# Nanobody variants against archaeal elongation factor 1-beta

Target, elongation factor 1-beta from Archaea: MGEFVALIDVVPEDIDVDFEDFVSKLKNVLPDNVVIEHYEIKPVAFGLKKARVRVRYPEEWGGTDRVEELLGQVEGIQGIEGIAFSKA

Starting nanobody, numbered sequentially: EVQLVESGGGLVQPGRSLTLSCAASGFTSGLYNMGWYRQAPGKQRELVAAIVLGEAYYADSVKGRFTISRDNAKNSIYLQMNSLRPEDTALYYCAKFRFRISSGRIFFKVIYWGQGTQVTVSS

The two are predicted to dock like this:
Amino acid sequence: MGEFVALIDVVPEDIDVDFEDFVSKLKNVLPDNVVIEHYEIKPVAFGLKKARVRVRYPEEWGGTDRVEELLGQVEGIQGIEGIAFSKA
Amino acid sequence: EVQLVESGGGLVQPGRSLTLSCAASGFTSGLYNMGWYRQAPGKQRELVAAIVLGEAYYADSVKGRFTISRDNAKNSIYLQMNSLRPEDTALYYCAKFRFRISSGRIFFKVIYWGQGTQVTVSS
């Protein structure tokens, strides 16, 4: 079975977020077959930062919408953006 | 407790201006994702203007006439409405939302609504 890899930006609500903790919360809402492989911290605006996460998931899910909906269950998120996805 | 309180509505003649205010309280974060919606009689509630991480967005029907702004020191957002038309008659709501961008489109999930302020544009 094939997999896709996606880049998704997740913007927390607050300044000065502990991103290890934040990304751990993101991982906790994902099923076992959806894996955050890596993340980078990126600036946004007004001192806000975001996590750009690289997520591996089943290719039958198609685009990133289902992954974004799962990530959106985490409290403290003000925005999510699917950047790109491709076959792993 | 989060509260959004709108003010500034009223009866005005076509072609005139009006400024709406929304005072926000109970937040610990800034006013990054806020907007104005309106609901005319017999219609669904529609987005009028939004601030998303400091960027302003407008419905096509109000571009060039309405301006959304933010004053973080006063925990308030504003809607300056110029060149008002009868079709702008509606109950106007302040909202706080999350955003999602997918396939180049932006979607809003409103998490708090105000109670609304009435704007009536009539001769």

All structures described here, and every gain, loss or lack of effect, were computed rather than measured.

## The target strand around Gln78 and the Glu13 loop

Trial 1 introduced N33R and I101P into the starting design, the initial template, and was predicted to destabilize the complex. Binder Asn33, in CDR1, had hydrogen-bonded to target Gln78, while Ile101, in CDR3, had paired its backbone with target Ile80 and Gly82. The variant could not be placed reliably. Proline lacks the amide hydrogen used in such pairing, although either mutation could have been responsible.

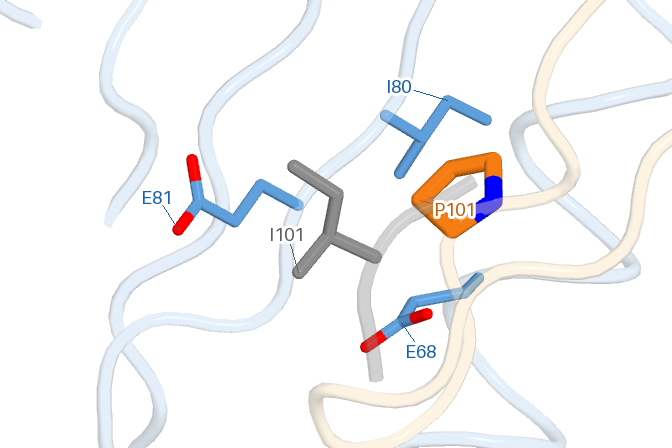
I101P overlaid on the template's pose near target Glu68, Ile80 and Glu81, with the old side chain gray, the new one orange and target residues blue. Only one of the repeated predictions is pictured each time, with dashes for its possible hydrogen bonds; the text goes by what most predictions agree on, which may be fewer bonds.

In trial 2, F99W was predicted to boost binding greatly. Phe99 in CDR3 had rested against target Gln78 and Gly79, pairing its backbone with Gln78 and Ile80. Tryptophan preserved these contacts, extended the packing to Val11 and Ile80, and added a hydrogen bond to the Gln78 backbone. Its larger ring probably covered the strand surface more fully. Binder Ser29 and Lys96 also engaged target Glu13, and this variant became the template.

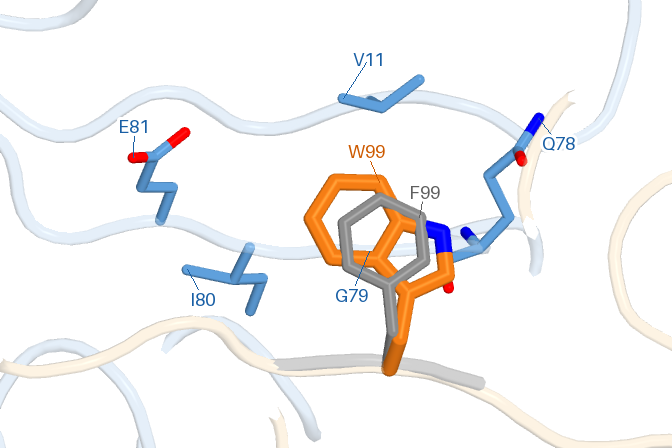
F99W beside target Val11 and Gln78 through Glu81.

S29D, in trial 3, was expected to leave affinity about the same and was not retained. Aspartate gave up the CDR1 serine's hydrogen bond and packing with target Glu13 and lay near the similarly charged Asp14. Binder Lys96 also lost its salt bridge to Glu13, suggesting that these polar contacts contributed little.

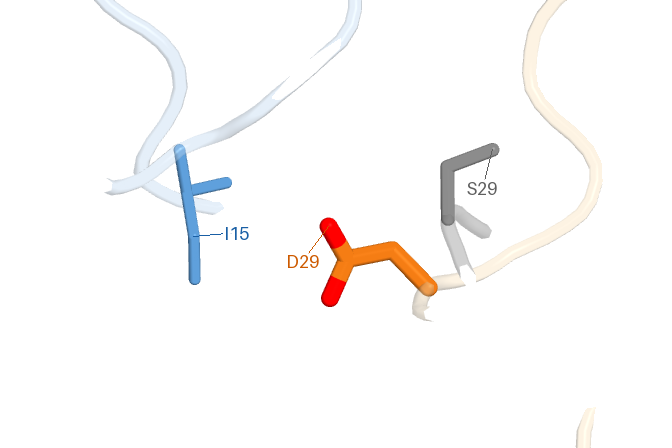
S29D near target Ile15, with the template overlaid on the variant's pose.

## CDR3 along the target strand

Trial 4 tested R98F, which was predicted to diminish binding. Arg98 had donated hydrogen bonds to the backbone of target Gly72 and Ile77, whereas phenylalanine lay against Ile77 through Ile80. This packing, even with a new contact between binder Leu53 and target Val44, apparently did not compensate for removing a polar side chain. Arg98 was kept.

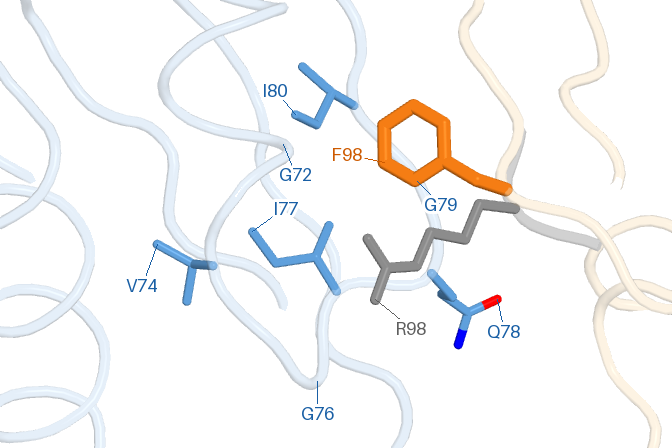
R98F with target Gly72, Val74 and Gly76 through Ile80.

The F97L mutation of trial 5 was predicted to be helpful and entered the template. Neither side chain made a lasting contact with the target, and binder Ser29 lost its hydrogen bond to target Glu13. The contacts did not explain the gain.

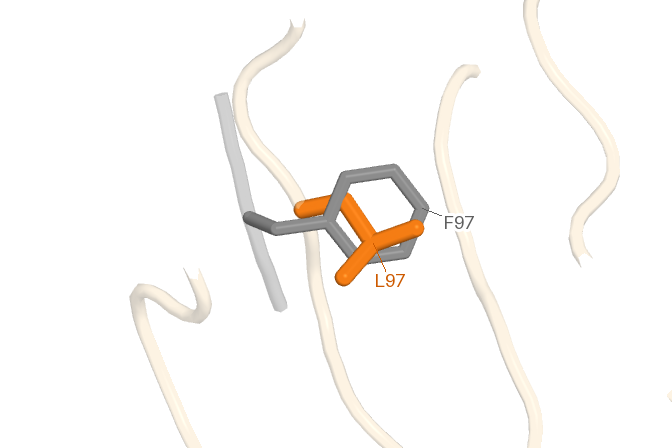
F97L, with no target residue near enough to be drawn.

In trial 6, I101H was predicted to be harmless but offered no advantage, so the template stood. Like isoleucine, histidine paired its backbone with target Ile80 and Gly82 and leaned against Glu81. An interaction made largely through the main chain would plausibly tolerate this exchange.

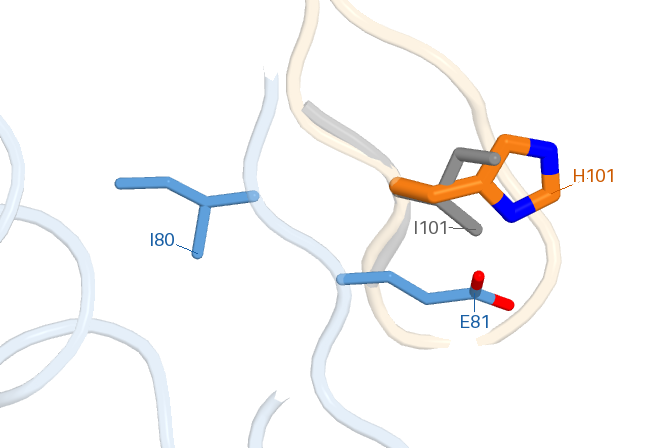
I101H next to target Ile80 and Glu81.

## CDR1 and CDR3 across the target loops and strand

Trial 7 combined Y32P with W99F and was expected to reduce affinity sharply. Binder Tyr32 had lain against target Phe46 and Leu48, and Trp99 against Val11 and Gln78 through Ile80. No dependable bound arrangement emerged, and the pair was dropped. Shrinking both aromatic residues probably removed important packing, but this trial could not apportion the loss.

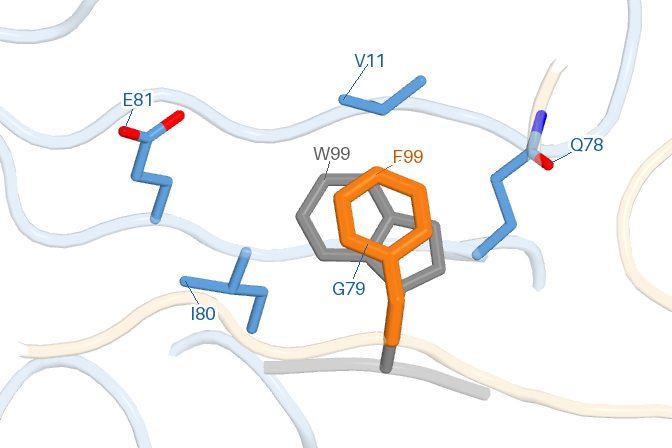
W99F with target Val11 and Gln78 through Glu81.

Y32W and S102T, in trial 8, left the predicted stability essentially unchanged and were not adopted. Trp32 maintained the tyrosine's contacts with target Phe46 and Leu48 and added a hydrogen bond to the Glu13 backbone. Thr102 lost the serine's hydrogen bond to target Asp65 and only grazed that helix. The effects may have been small or may have cancelled.

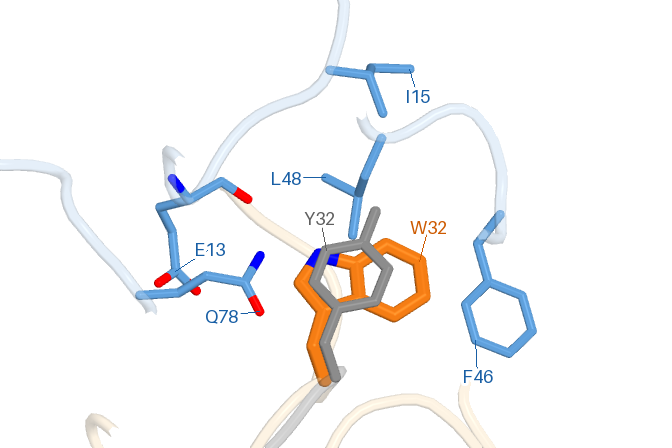
Y32W among target Glu13, Ile15, Phe46, Leu48 and Gln78.

Trial 9 paired S29Y with R98F and was predicted to be harmful. Tyr29 contacted target Asp14 instead of Glu13, and Phe98 again traded hydrogen bonds to the target backbone for packing along Ile77 through Ile80. The result resembled that of R98F alone, and neither mutation was kept.

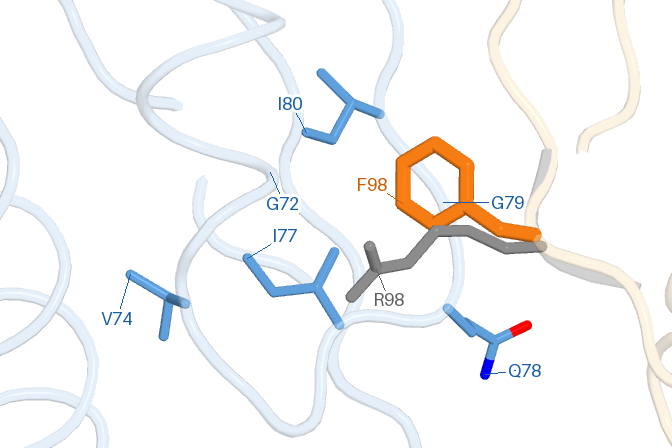
R98F beside target Gly72, Val74 and Ile77 through Ile80.

For trial 10, S29R with W99F was predicted to destabilize the complex severely, leaving the template as it was. Arg29 met target Ile15 rather than Glu13. Phe99 retained the backbone pairing but lost the packing against target Val11 and Ile80. Given trial 2, the smaller ring was the likelier cause, although Arg29 may have contributed.

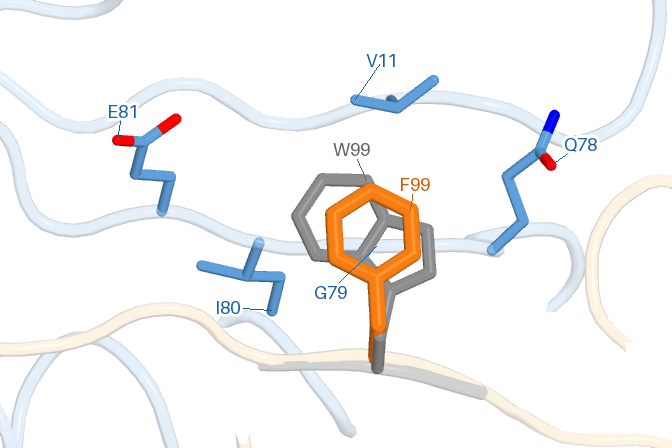
W99F against target Val11 and Gln78 through Glu81.

In trial 11, T28R and S29L were predicted to diminish binding greatly and were set aside. Thr28 had brushed target Asp14 and Ser29 had contacted Glu13, but neither replacement held a steady contact. Binder Tyr32 also left target Phe46 and Leu48 for Glu13 and Asp14, suggesting that CDR1 had shifted off its hydrophobic patch.

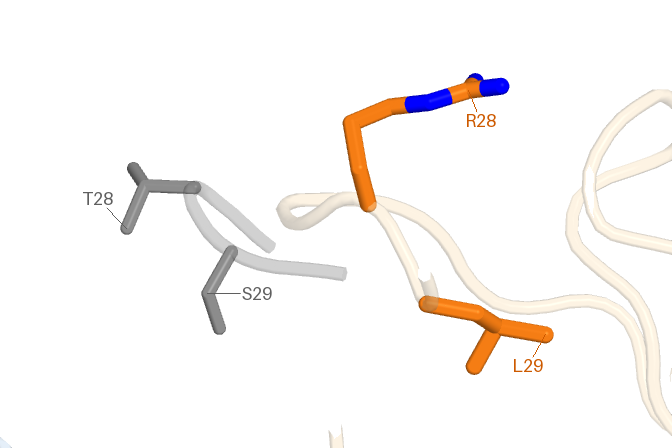
T28R and S29L, with the template overlaid on the variant's pose and no target residue close enough to be drawn.

Trial 12, Y32W with R98S, was expected to have little effect on affinity, and the template was retained. Ser98 touched target Gln78 but lacked the arginine's hydrogen bonds to the Gly72, Val74 and Ile77 backbone. Trp32 stayed on target Phe46 and Leu48, reached Gln78 and bonded to the Glu13 backbone. Either serine was adequate or tryptophan offset its cost.

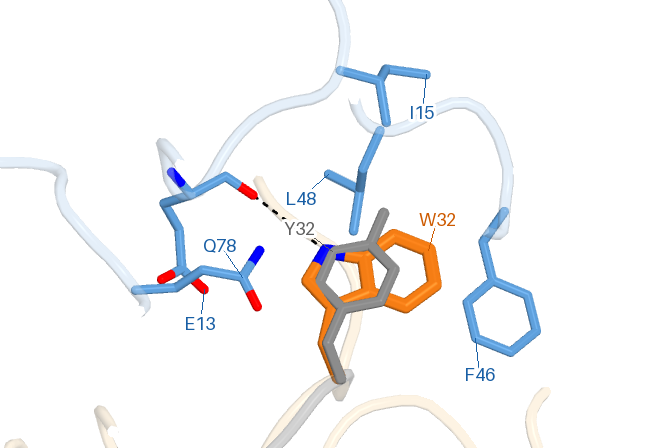
Y32W surrounded by target Glu13, Ile15, Phe46, Leu48 and Gln78.

R98L and S102Y, in trial 13, were predicted to be very harmful and were discarded. Leu98 offered only packing against target Ile77 in place of hydrogen bonds. Tyr102 still bonded to target Asp65 and also pressed against it, while binder Ile101 lost its backbone pairing with target Gly82. Bulk at position 102 may have disturbed the pairing, but neither mutation was tested alone.

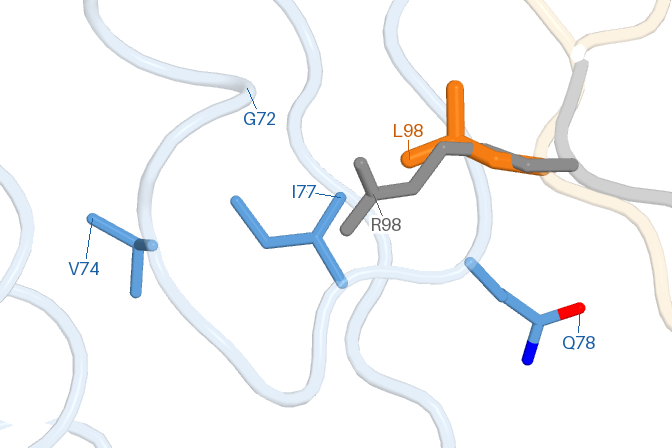
R98L near target Gly72, Val74, Ile77 and Gln78.

Trial 14 examined Y32P alone, which was expected to reduce affinity substantially. Proline lost the contacts with target Phe46 and Leu48 and made only glancing contact with Gln78. Since tryptophan had been tolerated in paired mutations, this patch appeared to favor an aromatic partner, although proline may also have distorted CDR1. Tyr32 remained.

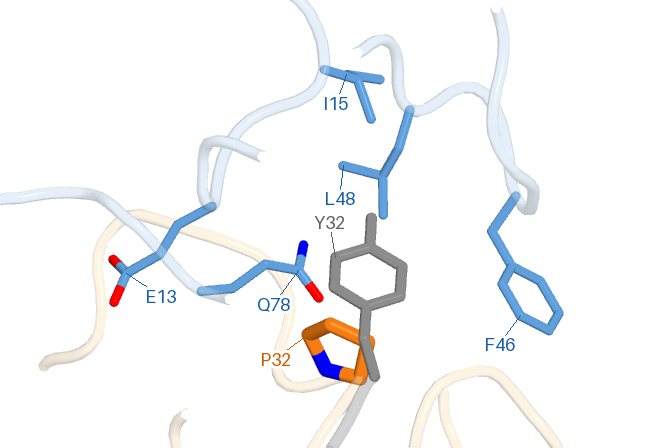
Y32P with target Glu13, Ile15, Phe46, Leu48 and Gln78.

## CDR3 from target Gly72 to Gly82

In trial 15, R98G was predicted to destabilize the complex strongly and was not carried forward. Glycine lost the hydrogen bonds to target Gly72, Val74 and Ile77 and scarcely reached Gln78. The missing side chain and added flexibility beside binder Trp99 could both have contributed.

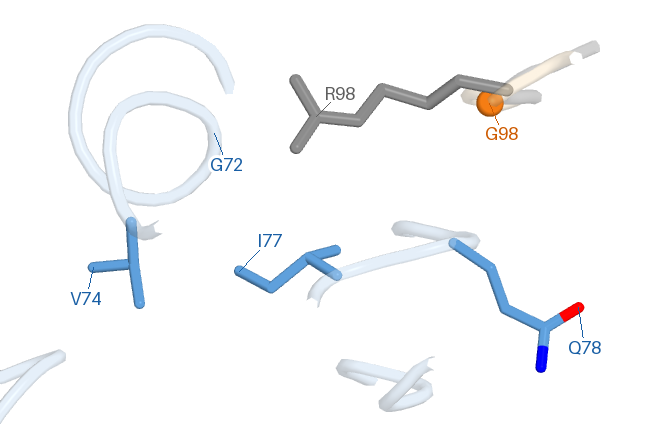
R98G beside target Gly72, Val74, Ile77 and Gln78.

Trial 16 introduced I101R and I111D, which together were expected to enhance affinity and joined the template. Arg101 preserved the backbone pairing with target Ile80 and Gly82 and the packing against Glu81, adding a salt bridge to that glutamate. Ile111 had made no stable contact, and Asp111 lay near the like charge of target Glu13. Binder Ser102 gained a hydrogen bond to target Glu68, while binder Arg98 lost those to Gly72 and Ile77. The salt bridge was a plausible source of the gain, but the mutations were not separated.

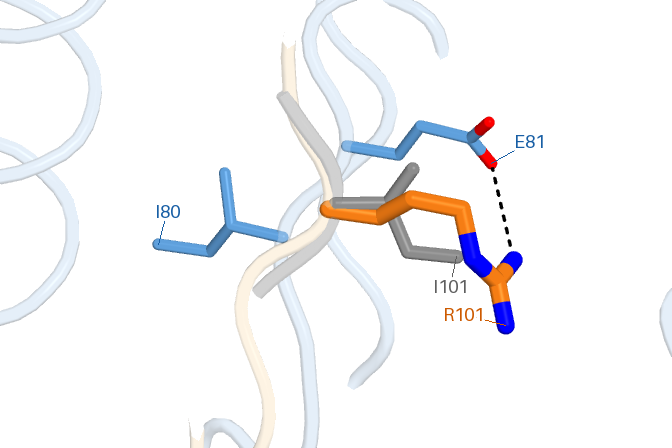
I101R alongside target Ile80 and Glu81.

## The interface as a whole

The best design carried F97L, F99W, I101R and I111D and was predicted to bind far better than the start, with a confidently modelled interface.

Its sequence was: EVQLVESGGGLVQPGRSLTLSCAASGFTSGLYNMGWYRQAPGKQRELVAAIVLGEAYYADSVKGRFTISRDNAKNSIYLQMNSLRPEDTALYYCAKLRWRRSSGRIFFKVDYWGQGTQVTVSS

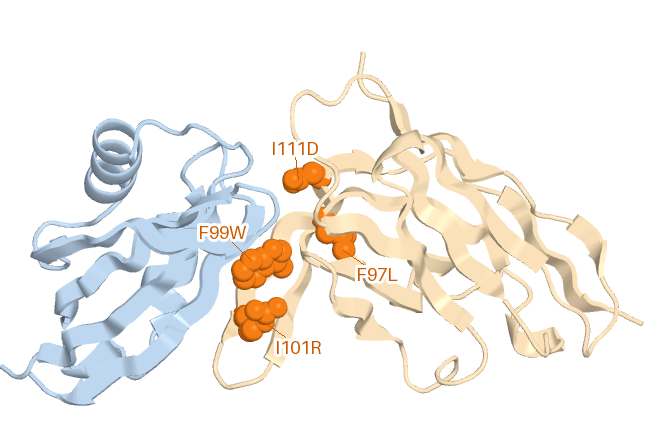
The final complex, with the target pale blue, the binder pale orange and side chains that differ from the start as orange spheres.

The predictions favored a CDR3 whose backbone at positions 99 and 101 paired with target Gln78, Ile80 and Gly82, with tryptophan at 99 reaching Val11. They also favored an aromatic residue at binder position 32 against target Phe46 and Leu48. In the best design, basic and small polar side chains met the target's acidic surface: Arg101 at Glu81, and Arg100 and Ser102 at Asp65 and Glu68. Leucine was preferred to phenylalanine at binder position 97 for no evident reason. Arginine was the safest choice at 98, although its hydrogen bonds did not appear essential and serine was tolerated alongside Trp32.

The predictions disfavored proline at binder position 32, phenylalanine at 99, and glycine or phenylalanine at 98. On the evidence of paired mutations only, they also argued against changes that threatened the strand pairing or drew Tyr32 away from its hydrophobic patch.